The target is a nonstructural protein, or possibly one domain of it, with the sequence: MIYFIYAIYDRISGTYTEPHLEYNDGCAQRWFESILNGSKFRHSDFDLIQLGEYNVNTGALVPLKQKEVIMVGADNG

The starting binder is a nanobody, numbered sequentially along its chain rather than by an antibody scheme: EVQLVESGGGLVRAGGSLRLSCAASLRSFSFSRYPSGWFRQDPGKEREFVAAILRNGEYTSYPDSVKGRFTISKDNARNAVYLQMNNLKPEDTAVYYCAVKRWDSREDEPQWYWGQGTQVTVSS

Computed backbone of the complex, before any changes:
């Protein structure tokens, strides 16, 4: 079974959150929204990033060749 | 080098509708790999966020100014992104840009990569 490794990138600080495992992009989006909704910061400063994969059967951690943007933070009125 | 090309702009009366389309110049480029968005810009002003969609197409986000009137969509099989604009108002007049967010090899952080834009004009 493969989990995907996600993090939230903050363009203001230039840093990523601690990595977070999710089954798919939809689950990661839910997590992203929950983190942003609990924050006092502008949502547009943040992006949801996929970093790699984690195989629960072997313990293998495999980074993506290149990090991928999954979704962007958006400011709602 | 990929170029994003918008189409479907034009002149429309208030209350009308338009559908914008966005295509990529290269067959090797796939919208399924990136979140997509639409932005708009009046002359002399900053580009304004209009819509964003998850790379797999399942989730969308809009500012209150267009929510309920505009719908972003993507068809990953046809490799295209769309913006359906309903109940258009004169204040929606702008150049509309398709965009994707991704890393450029010369950048340490992801950047918006813009199309060339299409003019939308809404007359009263």
């Amino acid at each position: 079974m493969i989990y995907f490794i996600y993090a939230i990138y903050d363009r203001i600080s230039g840093t990523y959150t601690e990595p977070h495992l999710e089954y798919n992009d939809g689950c990661a989006q839910r997590w992203f929204e929950s983190i942003l909704n609990g924050s006092k910061f502008r949502h547009s400063d943040f992006d949801l990033i996929q970093l790699g994969e984690y195989n629960v059967n072997t313990g293998a951690l495999v980074p993506l060749k290149q990090k991928e943007v999954i979704m962007v933070g958006a400011d709602n009125g | 080098e990929v170029q994003l090309v918008e189409s479907g702009g034009g002149l429309v009366r208030a209350g009308g509708s338009l559908r914008l389309s966005c295509a990529a110049s290269l067959r090797s480029f796939s919208f399924s790999r990136y979140p997509s968005g639409w932005f708009r810009q009046d002359p002399g002003k900053e580009r304004e966020f209009v819509a964003a969609i998850l790379r797999n197409g399942e989730y969308t986000s809009y500012p209150d100014s267009v929510k309920g009137r505009f719908t972003i969509s993507k068809d990953n099989a046809r490799n295209a992104v769309y913006l359906q604009m309903n109940n258009l108002k004169p204040e929606d007049t702008a150049v509309y840009y398709c965009a994707v967010k991704r890393w450029d090899s010369r950048e340490d952080e992801p950047q918006w990569y813009w199309g060339q834009g299409t003019q939308v004009t809404v007359s009263s």

Every structure described here, and every gain, loss or lack of change in binding, is a computational estimate rather than a measurement.

In the first trial, the binder is altered by K101S. In the starting design, which serves as the reference until an edit improves on it, K101 of CDR3 forms a salt bridge with the target's D47 and lies against D47 and V72. The predicted grip on the target is greatly loosened. The variant cannot be placed reliably, probably because serine has neither the charge nor the reach of lysine.

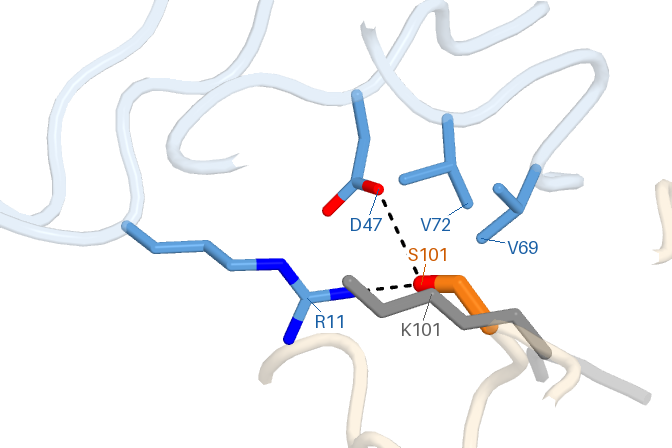
K101S near target R11, D47, V69 and V72, with the old side chain gray, the new one orange and the target's residues blue. Throughout, dashed lines are the polar contacts of just the one model drawn; some don't hold up in repeat predictions, and the text doesn't count them.

The next trial makes W103Y in CDR3, where the tryptophan covers target I49, K67, E68 and V69. All told, the variant is predicted to bind more weakly. The tyrosine keeps most of this patch but trades E68 for Q66, and it hydrogen-bonds to target Y16, as does the backbone of binder D108. The new polar contacts apparently do not make up for the altered fit of the ring.

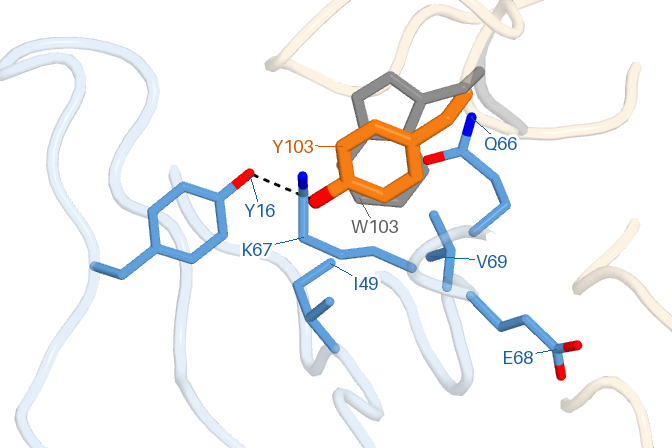
W103Y among target Y16, I49, Q66, K67, E68 and V69.

R55N edits a CDR2 arginine that forms salt bridges with target D25 and E68, hydrogen-bonds to Q50, and lies along I70, to which it is also bonded backbone to backbone. In silico, affinity declines sharply relative to the reference. No dependable binding mode emerges. A short, neutral asparagine presumably cannot link the target's acidic groups as arginine does.

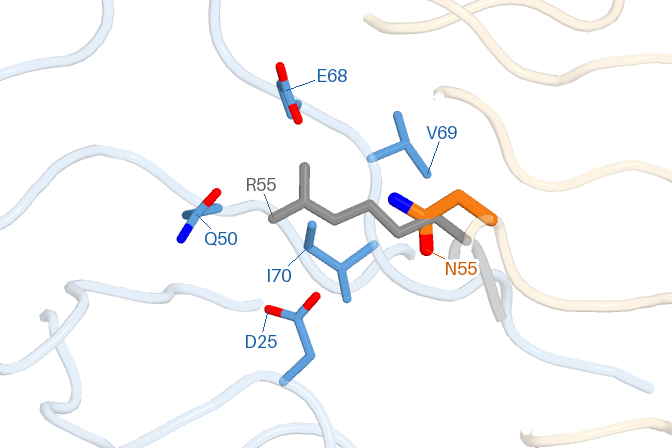
R55N with target D25, Q50, E68, V69 and I70.

Y34F and L54F are tried together. The binder's Y34, in CDR1, only grazes target V69, while L54, in CDR2, rests against Q29, I70 and M71. For this binder, the pair is predicted to hinder binding severely. F34 makes no lasting contact, and F54 adds target D25 to the leucine's neighbors. The ring may crowd a residue that binder R55 needs, although the edits cannot be separated.

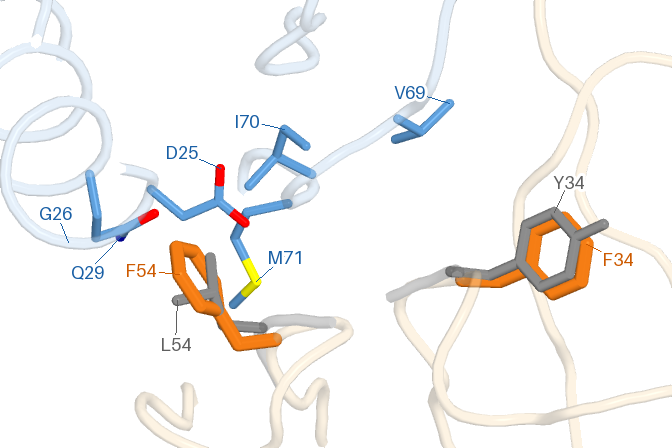
L54F and Y34F, with target D25, Q29, V69, I70 and M71.

The following trial combines P35V in CDR1 with Y59M in CDR2. The proline sits on the target strand at V69, I70 and M71, and the tyrosine leans on target Q29. The modelled variant looks like a much worse binder than the reference, and its position on the target is uncertain. Proline may supply both a close fit and a rigid loop, but either edit could be responsible.

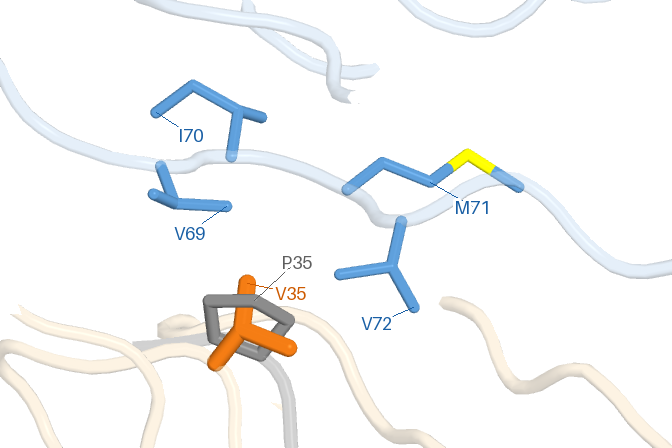
P35V beside target V69, I70, M71 and V72.

The binder is next altered by L54A alone, which shortens the side chain lying against target Q29, I70 and M71. Its predicted grip is thereby tightened. Alanine touches only M71, while binder W103 gains contact with target Q66. Since a smaller residue does better, the leucine may have been too bulky to let the loops settle. L54A is carried forward into the new reference.

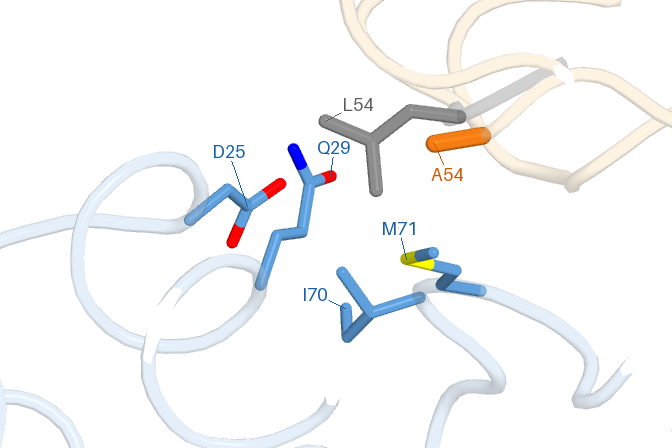
L54A with target D25, Q29, I70 and M71.

R33E and Y59L follow. In this reference, R33 of CDR1 only brushes target E68 and V69, and Y59 lies across Q29, E33 and M71. All told, the variant is predicted to bind about as well as the reference, which is retained. Binder E33 still skims V69, L59 keeps the tyrosine's partners, and binder W103 loses target Q66. Tolerance of a charge reversal suggests that R33 contributes little here, unless the edits offset each other.

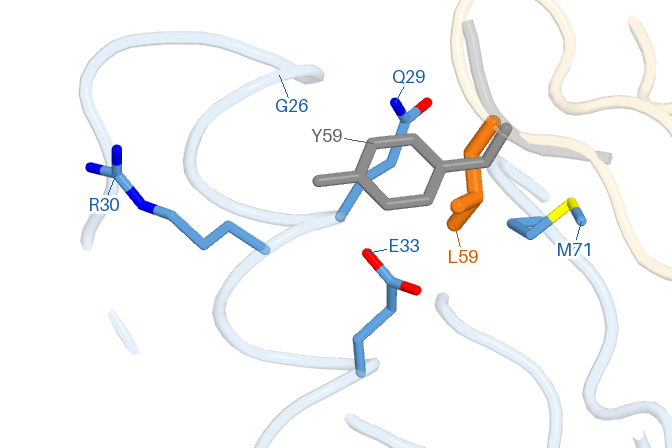
Y59L near target Q29, E33 and M71.

Another trial pairs P35F with R55V. The binder's proline now spans target V69 to V72, and its arginine retains the network with D25, Q50, E68 and I70. Computed affinity falls far below that of the reference, and no trustworthy complex is obtained. Given R55N, losing the arginine could be explanation enough, so the effect of the ring at position 35 remains unknown.

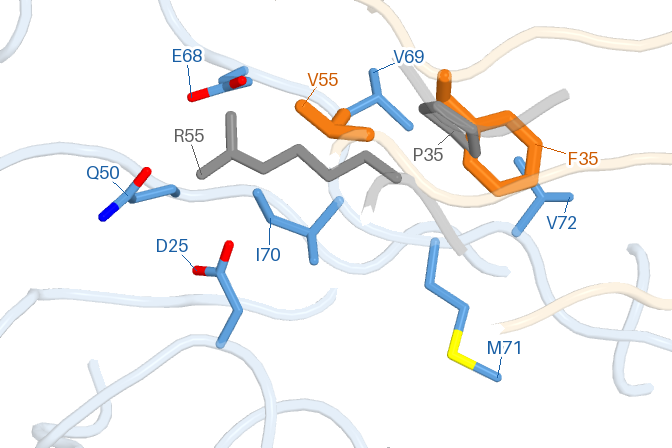
P35F and R55V, with target D25, Q50, E68 and V69 to V72.

Y59T replaces the binder ring that contacts target Q29, E33 and M71. The edit is predicted to be roughly binding-neutral and is not kept. Threonine hydrogen-bonds to Q29 and still reaches M71, which may compensate for the lost surface. An aromatic ring therefore seems dispensable here.

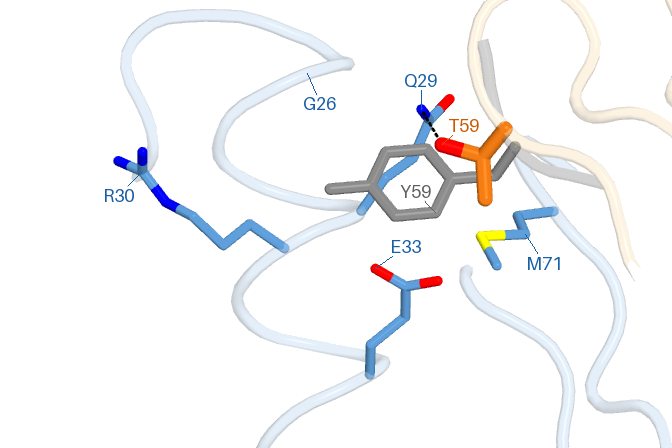
Y59T near target Q29, E33 and M71.

P35R, R55S and N56D are made at once. They replace the proline on the target's V69–V72 strand, the arginine between D25 and E68, and a CDR2 asparagine that hydrogen-bonds to target Q29. In the prediction, the variant looks like a far poorer binder than the reference, with no well-defined placement. Removing R55 and adding an acid beside it probably suits this acidic region badly, though no single edit is isolated.

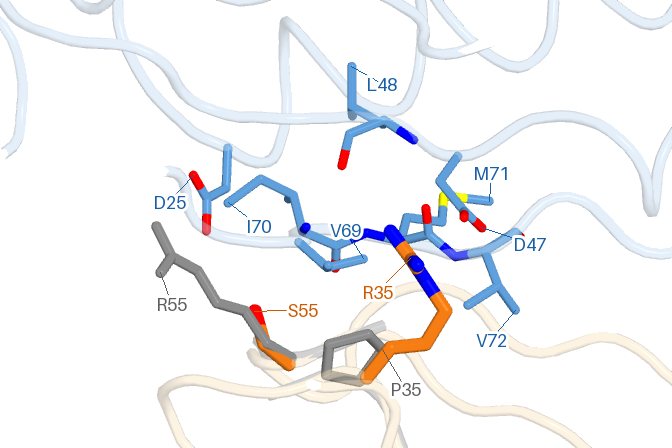
R55S and P35R, laid onto the earlier design's pose, with target D25, D47 and V69 to V72.

The binder is then altered by R33Y, R55E and K101R. R33 has only slight contact with target E68 and V69, whereas R55 pairs with D25 and E68, and K101 with D47. The predicted grip is much loosened, and the complex cannot be modelled with confidence. Glutamate at position 55 would face like charges, a plausible cause that leaves open whether arginine can serve at 101.

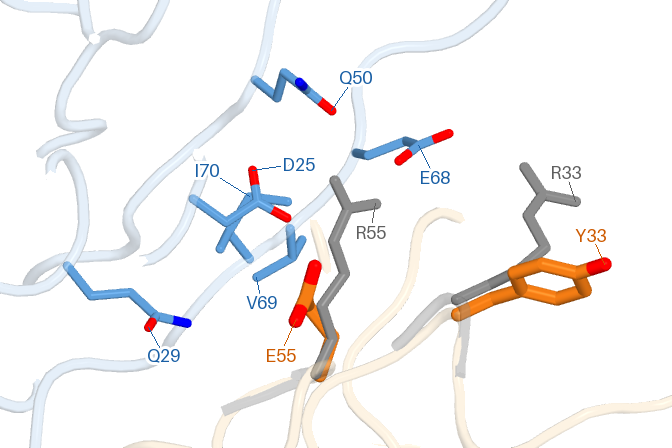
R55E and R33Y, with target D25, Q29, Q50, E68, V69 and I70.

Y59H and W103F exchange the binder's ring over target Q29, E33 and M71 and its ring over I49 and Q66 to V69. All told, the variant is predicted to bind more strongly. H59 hydrogen-bonds to target E33 and stays against M71, F103 keeps all the tryptophan's partners, and the backbone of binder D108 bonds to target Y16. The histidine's polar bond or the compact fit of a ring without tyrosine's hydroxyl could account for the gain. Both edits join the reference.

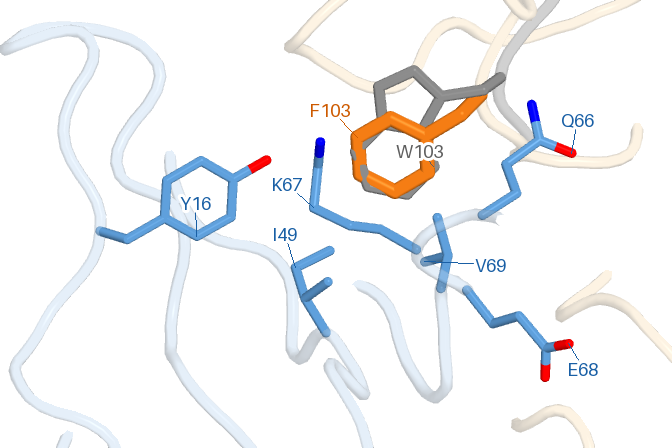
W103F among target Y16, I49, Q66, K67, E68 and V69.

The next trial makes A54L and F103N, replacing the alanine beside target M71 and the ring on I49 and Q66 to V69. In silico, affinity drops steeply, and the binder finds no convincing position. Leucine has already proved less favorable than alanine in the predictions, and a small amide is unlikely to cover the nonpolar I49 and V69, so both edits may contribute.

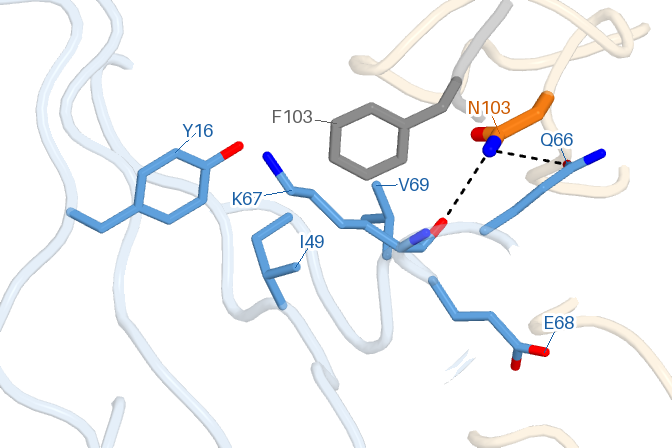
F103N with target Y16, I49, Q66, K67, E68 and V69.

W112F shrinks a CDR3 residue that rests on target V72. For this binder, the edit is predicted to make little difference, and the reference stands. Phenylalanine makes no persistent contact with the target, which suggests that the tryptophan's contact is peripheral.

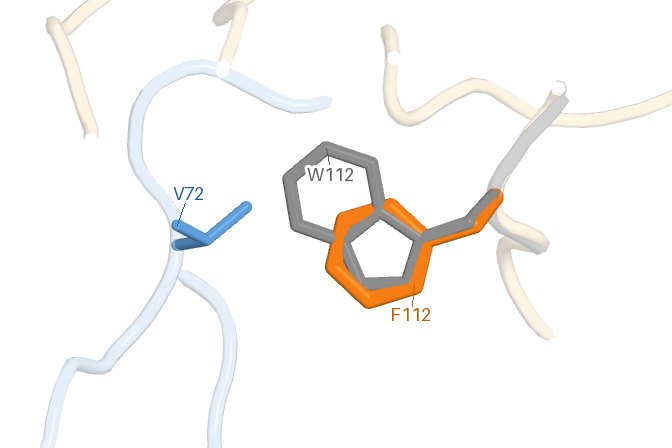
W112F beside target V72.

Y34V is combined with the CDR3 edits R102K and E109K. The binder's Y34 and R102 each graze target V69, while E109 lies against target Y9 and hydrogen-bonds to it. The modelled variant looks like a better binder than the reference. V34 and K102 remain marginal to the interface, K109 only brushes Y9, and binder D108 loses its bond to target Y16. These contacts do not explain the gain, though added positive charge might suit the acidic target surface. All three edits are carried forward.

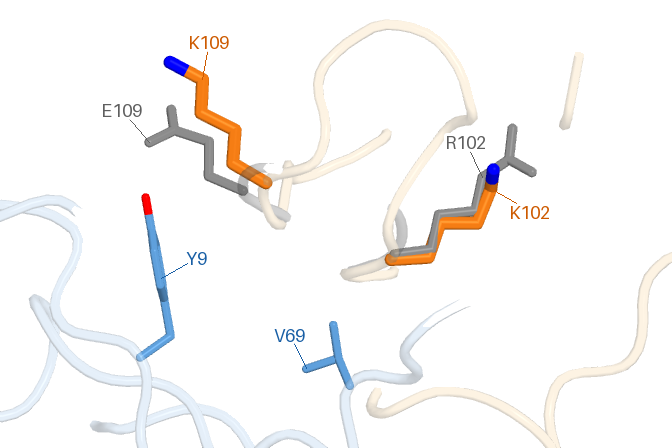
E109K and R102K, with target Y9 and V69.

The binder is now altered by V34Y, A54Q and H59R. V34 lightly touches target V69, A54 meets M71, and H59 contacts M71 and hydrogen-bonds to target E33. The predicted grip is greatly weakened. Y34 makes no stable contact, Q54 bonds to the backbone of target V72, and R59 forms a salt bridge with E33. Binder D108 and P110 also gain contacts, but P35 loses target I70, F49 loses A74, and R55 loses its salt bridge to D25. The longer side chains may displace the binder, costing more than their new bonds return.

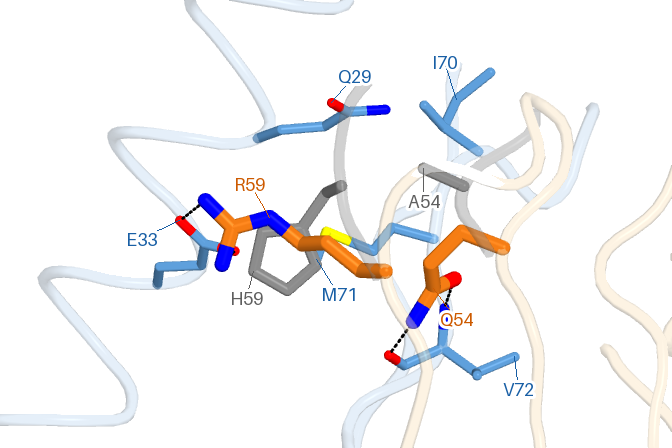
H59R and A54Q, with target Q29, E33, I70, M71 and V72.

A54L, E58D and F103W come next. A54 touches target M71, E58 of CDR2 skims G26 and Q29, and F103 covers I49 and Q66 to V69. All told, the variant is predicted to bind far more weakly. L54 reaches Q29, D58 has no consistent partner, and W103 misses E68 and V69. Despite new contacts from binder H59 and P110, the N56 bond to target Q29 and the D108 salt bridge to target K67 disappear, and H59 no longer rests on E33. Restored bulk at 54 and 103 is a likely, though unisolated, cause.

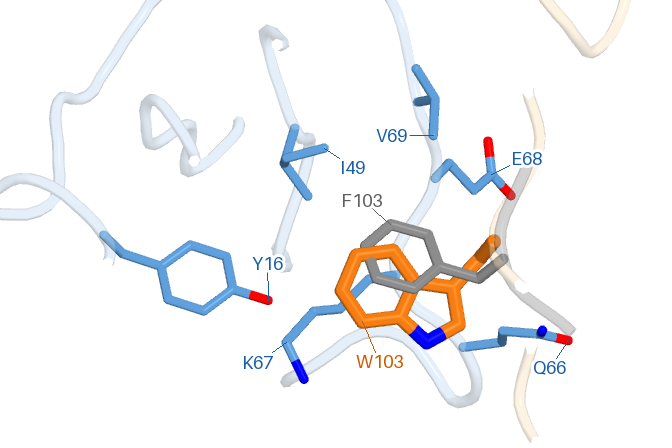
F103W among target Y16, I49, Q66, K67, E68 and V69.

K101E and F103V change the lysine paired with target D47 and the ring over I49 and Q66 to V69. Computed affinity declines steeply relative to the reference. E101 finds a salt bridge with target R11 but sits close to the like-charged D47. V103 touches K67 and bonds to Q66 through its backbone, leaving the rest of the patch. Binder S61 gains target G73 and A74 while F49 loses A74 and P35 loses V72, suggesting that repulsion and poorer coverage shift the whole interface.

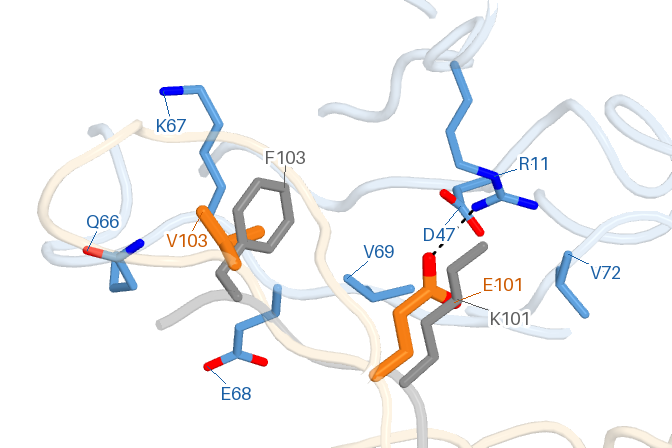
F103V and K101E, with target R11, D47, Q66 to V69 and V72.

K101H, D104P and D108E all fall in CDR3. K101 pairs with target D47, D104 just reaches Q66, and D108 forms a salt bridge with K67. Together, the edits are predicted to hinder binding badly. H101 hydrogen-bonds to D47 and touches V69 and V72, the P104 backbone bonds to Q66, and E108 keeps the K67 bridge while its backbone bonds to target Y16. A largely neutral histidine probably cannot replace lysine's charge, although proline may also strain the loop.

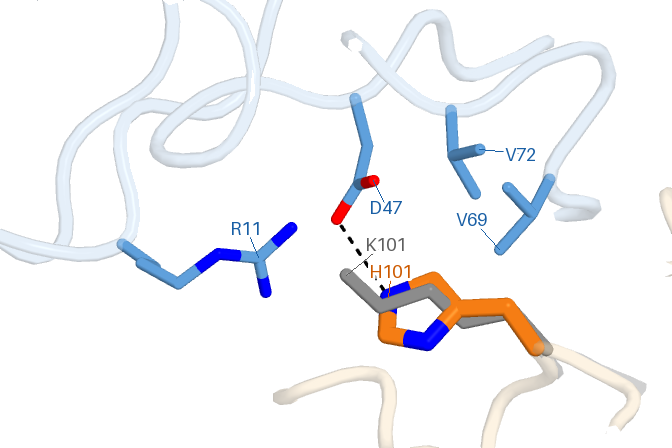
K101H with target R11, D47, V69 and V72.

The best design overall carries Y34V, L54A, Y59H, R102K, W103F and E109K. It is predicted to bind far better than the starting nanobody, with a confidently modelled interface, and its sequence is: EVQLVESGGGLVRAGGSLRLSCAASLRSFSFSRVPSGWFRQDPGKEREFVAAIARNGEHTSYPDSVKGRFTISKDNARNAVYLQMNNLKPEDTAVYYCAVKKFDSREDKPQWYWGQGTQVTVSS

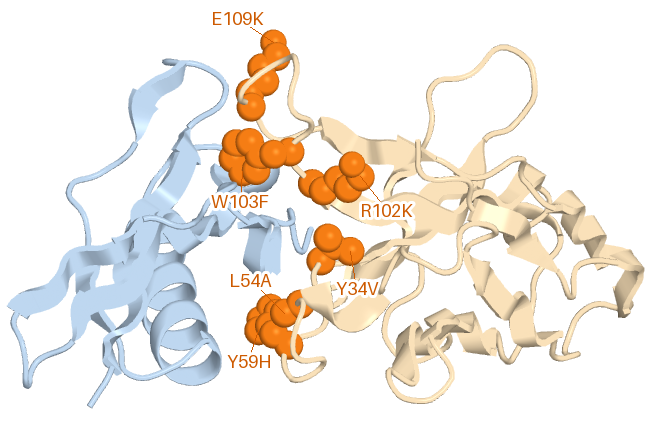
The final complex, with the target pale blue, the binder pale orange and the side chains that differ from the start as orange spheres.

The predictions favor a binder that covers the target's V69–V72 strand and meets the acids around it with long, positive side chains. The clearest needs are arginine at binder position 55, linking target D25, Q50 and E68, and lysine at 101, facing D47. Position 54 does best with a small alanine beside target M71, and 103 with an aromatic ring over I49 and Q66 to V69, phenylalanine in the best design. Proline at 35 is worth keeping on the strand, although it is never replaced alone. Binder N56 and D108 add polar links to target Q29 and K67.

There is more freedom at binder positions 33, 59 and 112, with histidine at 59 offering a bond to target E33. The predictions disfavor shortening, neutralizing or reversing the charged anchors at 55 and 101, adding bulk at 54, and putting tyrosine or a small residue at 103. Extra hydrogen bonds and salt bridges are no guide on their own, since several variants gain them and are still predicted to bind more weakly.